Scientist: The target is the putative rRNA transcriptional regulator CarD from Desulfovibrio.

Target sequence: MFTPNELVVYPVQGIGKIERIDNQIIGNLLCKCYIVRIKANNITLMVPVKNAVKIGMRPLVSQEKANTILNLLKISSNEIICTGQNWNRRFREYSERIKSADIDAVTNVLRELLLISRTKDLSFGERRLLDHAMELVTGEISEVLRLSAAVLREELLLAYSLDSLQKHSVAQLIGKQKNELCPVISG

Starting minibinder: GLSDEEEFARVRLPFLVFEEAFKAQTGAPLPASSRKYLSELYEANGETLSAARFQELFDKALEEAQQ

Predicted starting complex, target first:
Amino acid sequence: MFTPNELVVYPVQGIGKIERIDNQIIGNLLCKCYIVRIKANNITLMVPVKNAVKIGMRPLVSQEKANTILNLLKISSNEIICTGQNWNRRFREYSERIKSADIDAVTNVLRELLLISRTKDLSFGERRLLDHAMELVTGEISEVLRLSAAVLREELLLAYSLDSLQKHSVAQLIGKQKNELCPVISG
Amino acid sequence: GLSDEEEFARVRLPFLVFEEAFKAQTGAPLPASSRKYLSELYEANGETLSAARFQELFDKALEEAQQ
């Protein structure tokens, strides 16, 4: 049972706050409902008390769990991953994990997409999934640990893209040299 | 600030609520075609619909079930 002013996590939507508990008519039936305000976009959800657990609404994780997830994400940035070629299957699997009430499943989606981003540019679909998983994980972790979500996101992006960024930066510097051999001939 | 009626019109409802309310009121689950259409609509809308859209679709589903 959740109480007014309690923070919760709602699958797909992320962090919300229980504003009140109210009786409302839904589908011609009187239902006791949580009124939940989602922090990310200020939408308001009406969640019947009897359905809340089945829908996957849950409390935020503990500080200990949040630190474990954050450390896992930072340590895992040293891994190398081979991507499968079946994007449609991966898309469905990642989408189902994001819909789950399981932060570990969502964290795994985030970690896998960050690792994939090192070896190739992400497709539009992959980038949208990454952005969504990132918002959900950093939103909850930053709330629990009293960190800035934006700073945490940038730290994770830097940790996972450092090797790729270094490779691209060196290639860009070589390509920007004005003293390439070609100008000497045309001169 | 807003009245209870105006605030309710702005709230959003998840698909599970639609399924359970329909079953509670009709005694049967949503027909397979209606379930597919609604689940796809919910997926396209972040797994929620506005209360106004919910009520409109719910009334239509009840009418179709009762003929």
């Amino acid at each position: 049972m959740f109480t007014p002013n309690e923070l919760v996590v709602y699958p797909v939507q992320g962090i919300g706050k229980i504003e009140r508990i109210d009786n409302q008519i839904i589908g011609n039936l009187l239902c006791k409902c949580y009124i939940v305000r989602i922090k990310a976009n200020n939408i308001t959800l009406m969640v019947p008390v009897k359905n809340a657990v089945k829908i996957g609404m849950r409390p935020l994780v503990s500080q200990e769990k949040a630190n474990t997830i954050l450390n896992l994400l930072k340590i895992s940035s040293n891994e190398i991953i081979c991507t499968g070629q079946n994007w449609n299957r991966r898309f469905r699997e990642y989408s189902e994990r994001i819909k789950s009430a399981d932060i570990d499943a969502v964290t795994n989606v985030l970690r896998e997409l960050l690792l994939i981003s090192r070896t190739k540019d992400l497709s539009f679909g992959e980038r949208r999934l990454l952005d969504h998983a990132m918002e959900l994980v950093t939103g909850e972790i930053s709330e629990v640990l009293r960190l800035s979500a934006a700073v945490l996101r940038e730290e994770l992006l830097l940790a996972y893209s450092l090797d790729s960024l270094q490779k691209h930066s060196v290639a860009q510097l070589i390509g920007k040299q004005k003293n390439e051999l070609c100008p000497v001939i045309s001169g | 600030g807003l009245s209870d009626e105006e605030e309710f019109a702005r709230v959003r409802l998840p698909f599970l609520v639609f399924e359970e309310a329909f079953k509670a009121q009709t005694g049967a689950p949503l027909p397979a075609s209606s379930r597919k259409y609604l689940s796809e609509l919910y997926e396209a809308n972040g797994e929620t619909l506005s209360a106004a859209r919910f009520q409109e679709l719910f009334d239509k589903a009840l009418e179709e079930a009762q003929q």

Colleague: Every structure and binding effect here is computed, not measured.

Scientist: The first round changes the binder's phenylalanine 54 to histidine. Phe54, in helix 4, rests against the target's Ile26. Does that favour binding or disfavour it?

Colleague: It strongly disfavours it in the prediction, so Phe54 stays. No reliable bound arrangement emerges. A smaller, polar ring probably makes a poor partner for isoleucine's hydrocarbon side chain.

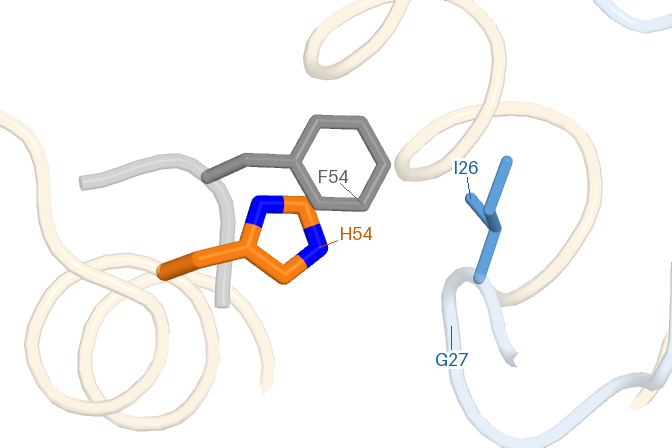
Phenylalanine 54 to histidine, overlaid on the earlier pose near target Ile26 and Gly27, with the old side chain gray, the new one orange and target residues blue. The close-ups each come from a single predicted structure, whose polar contacts are dashed; the text counts only contacts that most of the models share.

Scientist: Loop residue Leu13 touches the target's Ile26 and Met46. Does leucine 13 to phenylalanine make the binder bind better?

Colleague: No, predicted binding is worse, and leucine stays. The binder's placement becomes uncertain. The ring is hydrophobic, but may be the wrong shape for this space.

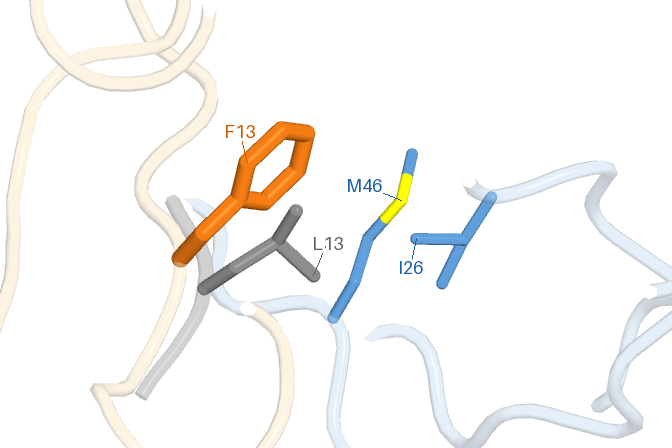
Leucine 13 to phenylalanine, with target Ile26 and Met46.

Scientist: Tighter or looser after leucine 13 to isoleucine, at that same spot?

Colleague: Neither, really, as modelled, so the baseline stands. Ile13 has no consistent target contact, and the binder's Val11 leaves target Thr44. The contacts don't explain why that costs so little.

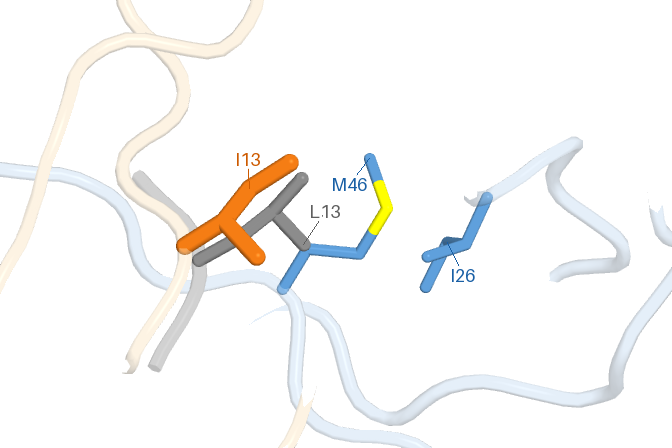
Leucine 13 to isoleucine, with target Ile26 and Met46.

Scientist: Thr48, in another binder loop, lies against the target's Leu45. Would threonine 48 to isoleucine be worth keeping?

Colleague: Yes, predicted binding improves, and this becomes the baseline. Ile48 keeps Leu45 and adds target Gln13. The binder's Arg12 also reaches Leu45, and its Arg10 forms a backbone hydrogen bond with target Thr44, though near the like-charged Arg37 of the target. Binder Phe8, Val11 and Glu20 each lose a contact. Replacing a hydroxyl with hydrocarbon likely suits the nonpolar face of this target strand.

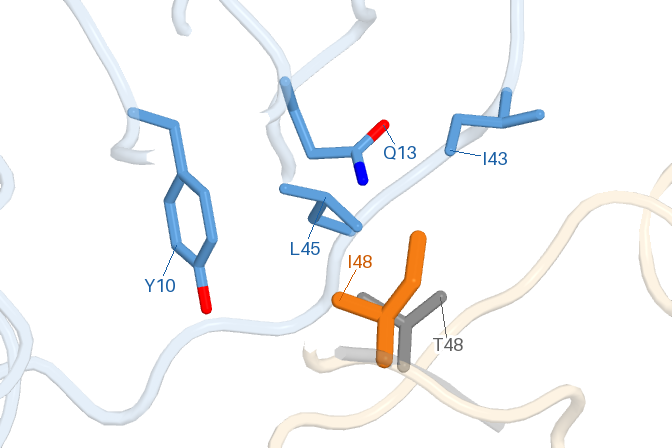
Threonine 48 to isoleucine, with target Tyr10, Gln13, Ile43 and Leu45.

Scientist: The binder's loop residue Arg12 lies across target Ile43 and Leu45, with backbone hydrogen bonds to Thr44 and Met46. Does arginine 12 to glycine help or hurt?

Colleague: It hurts badly in the prediction, so arginine stays. Gly12 keeps the backbone bonds but loses the packing, and binder Arg10 loses its bond to Thr44. Arginine's long carbon stem probably covers those hydrophobic residues, and glycine may also loosen the loop.

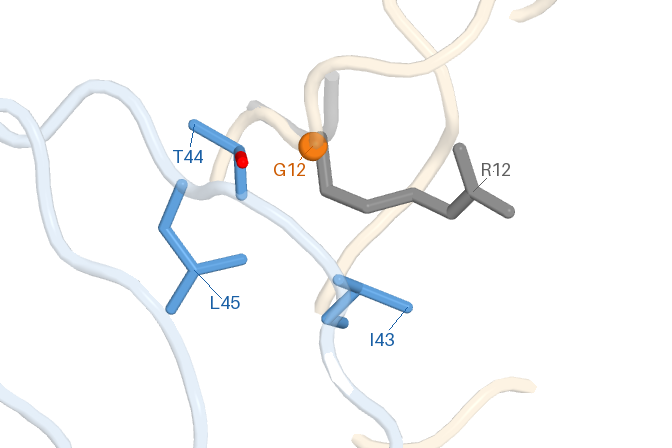
Arginine 12 to glycine, with target Ile43, Thr44 and Leu45.

Scientist: Back to the binder's Leu13, against target Ile26 and Met46. Does leucine 13 to methionine improve binding?

Colleague: No, computed binding is far worse, with no dependable pose, and leucine remains. Since isoleucine is tolerated and phenylalanine isn't, the position seems to need a compact, branched side chain.

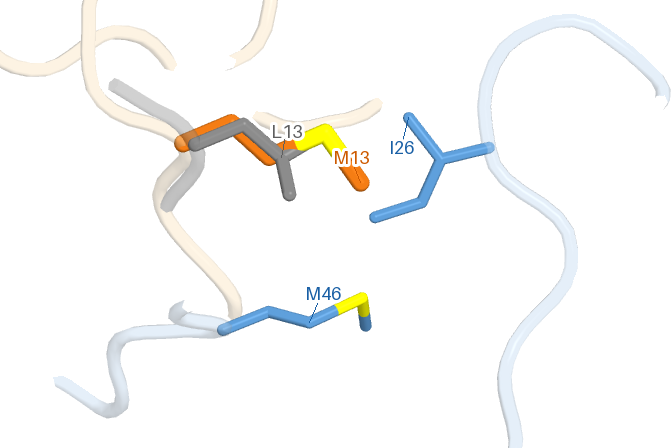
Leucine 13 to methionine, with target Ile26 and Met46.

Scientist: Leu16, in the binder's helix 2, touches target Asn51, Lys54 and Ile55. Tighter or looser after leucine 16 to alanine?

Colleague: Tighter, by prediction, so it joins the baseline. Ala16 holds on to Asn51 alone. Further along, binder Ala21 meets target Leu29, while binder Phe58 leaves target Gly27. Less bulk beside a partly polar patch may let the helix settle better.

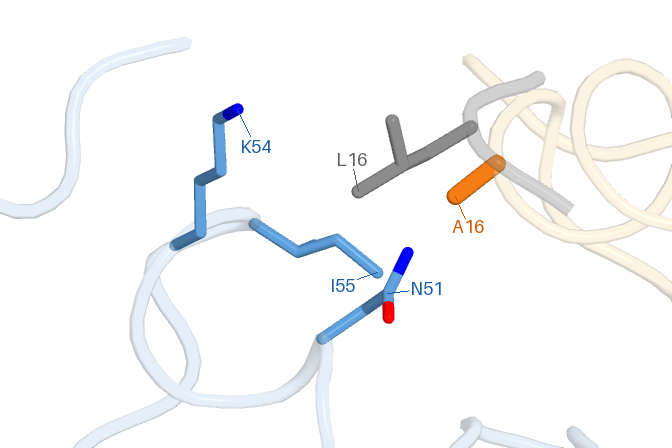
Leucine 16 to alanine, with target Asn51, Lys54 and Ile55.

Scientist: Would phenylalanine 54 to leucine, where the binder meets target Ile26, be worth adopting?

Colleague: No, predicted binding declines sharply, and no convincing complex forms. Phe54 stays. With histidine also failing, neither a ring nor hydrophobicity alone seems enough. The large nonpolar ring may support the binder's own core as well as touching Ile26.

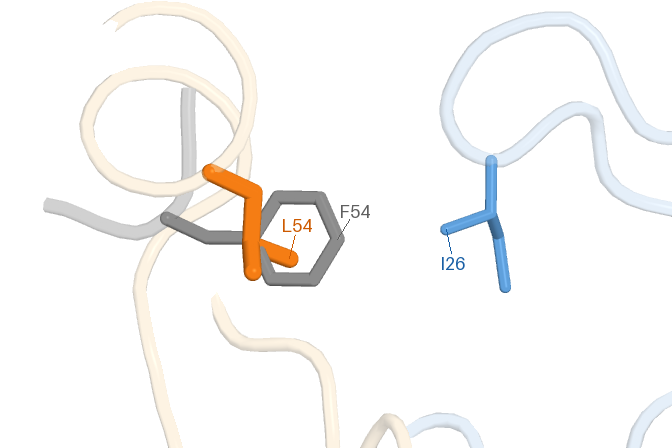
Phenylalanine 54 to leucine, with target Ile26.

Scientist: Glu47, in a binder loop, leans on the target's Lys99 and forms a salt bridge with it. Is glutamate 47 to proline favourable or unfavourable?

Colleague: Very unfavourable, as modelled, so it is dropped. Pro47 touches target Val12 instead of Lys99. The charge pair is gone, and proline also restricts the backbone, so either could be responsible.

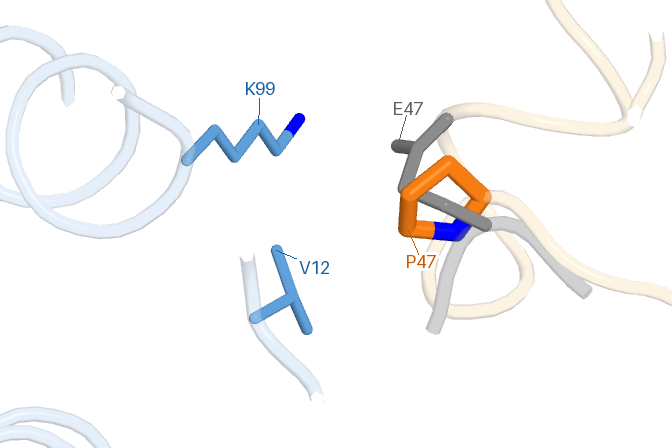
Glutamate 47 to proline, with target Val12 and Lys99.

Scientist: Gln25, in the binder's helix 2, only grazes target Gly27 and Asn28. Does glutamine 25 to asparagine make it bind better?

Colleague: Yes, predicted binding goes up, and the baseline takes the change. Asn25 hydrogen-bonds to Asn28 and to the backbone of Gly27. The binder's Ala21 and Phe58 now rest on Gly27 too. Being one carbon shorter probably puts the amide where this target loop can use it.

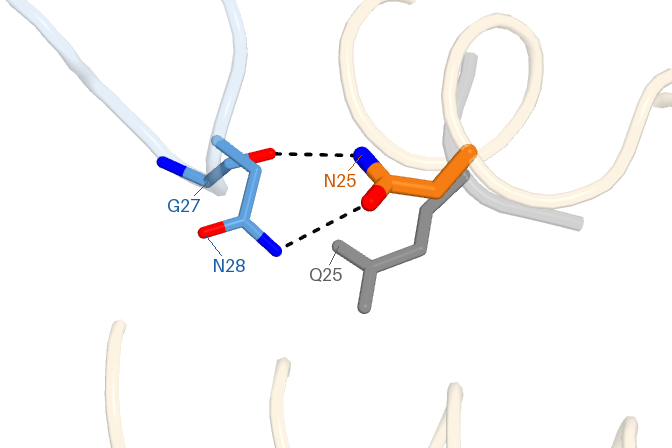
Glutamine 25 to asparagine, with target Gly27 and Asn28.

Scientist: On this baseline, binder Arg12 still covers target Ile43 and Leu45 and pairs with the strand's backbone. Tighter or looser after arginine 12 to glycine now?

Colleague: Much looser again in the prediction, so arginine is retained. The backbone bonds survive, but the packing goes. Binder Ala21 also loses target Leu29, and binder Ile48 loses target Gln13. Backbone pairing apparently can't make up for the missing side chain.

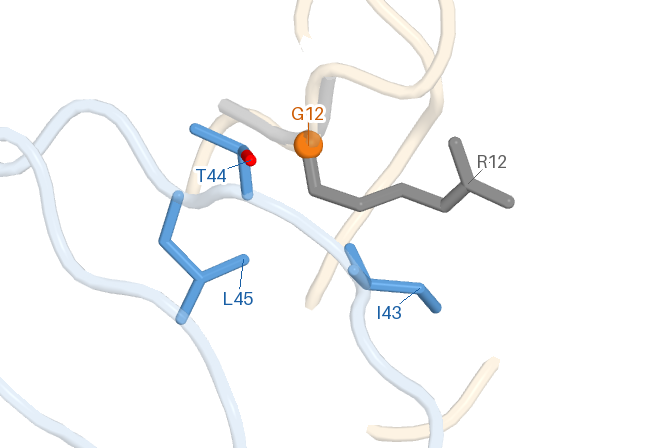
Arginine 12 to glycine, with target Ile43, Thr44 and Leu45.

Scientist: Ala21, in the binder's helix 2, sits against target Gly27 and Leu29. Would alanine 21 to asparagine be worth keeping?

Colleague: No, computed binding falls a long way, so alanine stays. Asn21 merely brushes the target loop from Ile26 to Leu29. A larger, polar group probably disrupts a close fit that suits a methyl.

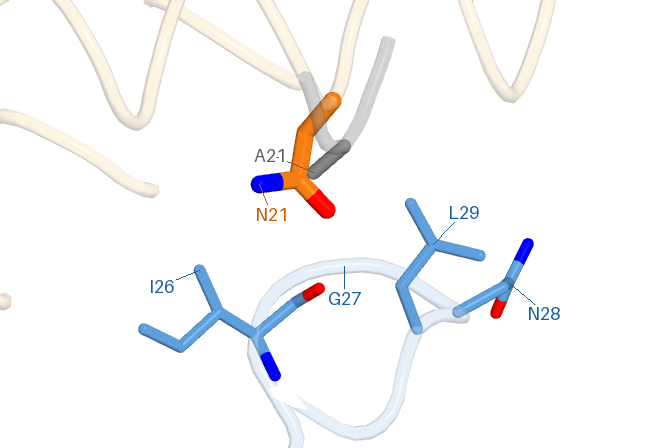
Alanine 21 to asparagine, with target Ile26, Gly27, Asn28 and Leu29.

Scientist: Phe8, in the binder's helix 1, has no lasting target contact at this point. Does phenylalanine 8 to tryptophan favour binding or disfavour it?

Colleague: Neither, the prediction suggests, and the baseline is unchanged. Trp8 skims target Met46, and binder Val11 regains target Thr44. These contacts seem too marginal to matter.

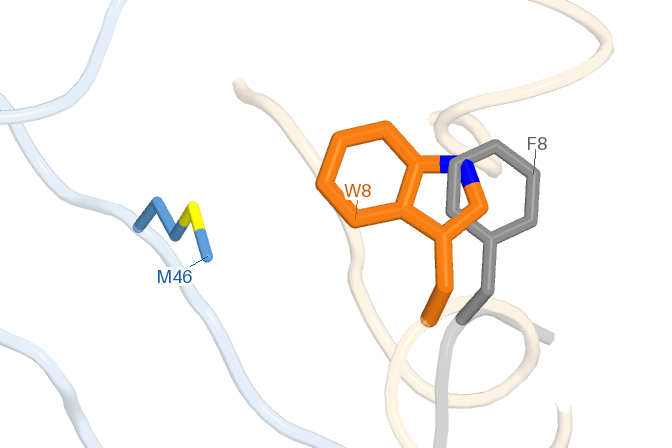
Phenylalanine 8 to tryptophan, with target Met46.

Scientist: Gln66, in the binder's helix 4, makes no regular contact with the target. Does glutamine 66 to arginine improve binding?

Colleague: No, predicted binding stays about the same, and glutamine remains. Arg66 finds no partner either, probably because it lies away from the interface.

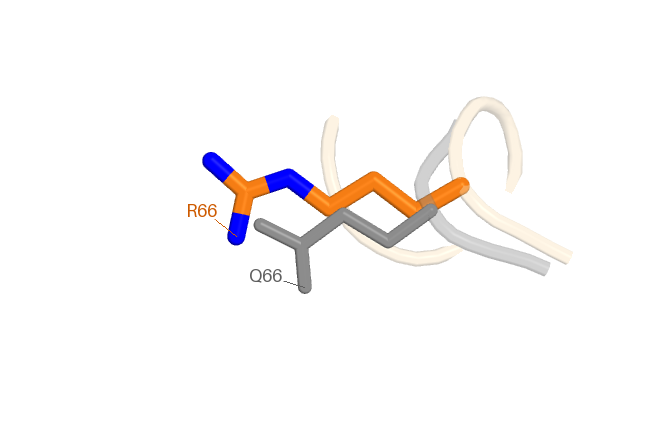
Glutamine 66 to arginine, with no target residue close enough to draw.

Scientist: Arg53, in the same helix, also lacks a steady target contact. Tighter or looser after arginine 53 to glutamate?

Colleague: Looser, as computed, so Arg53 stays. Glu53 doesn't engage the target either, so contacts don't explain the loss. Reversing the charge might disturb the binder's own helices.

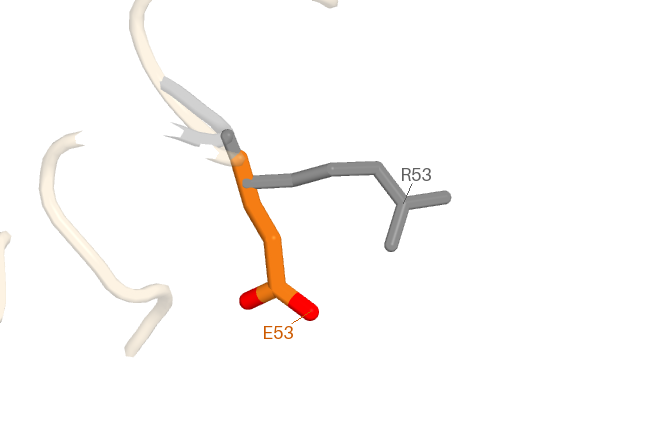
Arginine 53 to glutamate, with no target residue close enough to draw.

Scientist: Which design comes out best overall?

Colleague: The one carrying threonine 48 to isoleucine, leucine 16 to alanine and glutamine 25 to asparagine. It is predicted to bind far better than the start, with a confidently modelled interface.

Final sequence: GLSDEEEFARVRLPFAVFEEAFKANTGAPLPASSRKYLSELYEANGEILSAARFQELFDKALEEAQQ

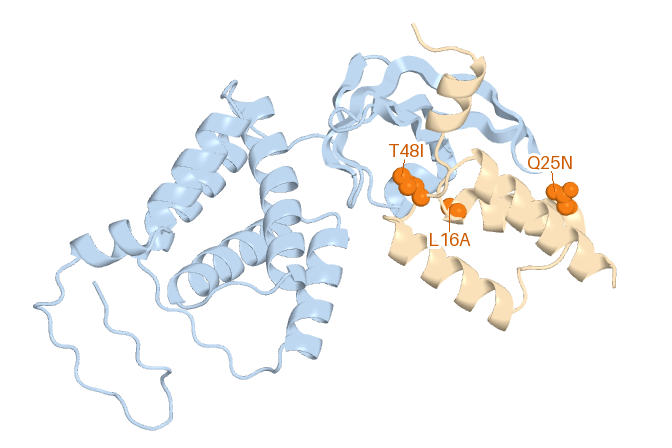
The whole final complex, with the target pale blue, the binder pale orange and side chains that differ from the start as orange spheres.

Scientist: So what does this target want from a binder?

Colleague: The predictions favour backbone pairing with the target strand at Thr44 and Met46, backed by side-chain cover: binder Arg12 over Ile43 and Leu45, and hydrophobic Ile48 against Tyr10, Gln13 and Leu45. Around target Ile26, they favour the binder's large nonpolar Phe54 and a branched residue at 13, either leucine or isoleucine.

Along the binder's helix 2, they favour small residues: Ala16 by target Asn51 and Ile55, Ala21 against Gly27 and Leu29, and the short amide of Asn25 bonding to Gly27 and Asn28. Binder Glu47 is best left facing target Lys99.

In the binder, they argue against glycine at 12, phenylalanine or methionine at 13, asparagine at 21, proline at 47, and histidine or leucine at 54. Glutamate at 53 is also disfavoured, even though that position makes no steady contact with the target.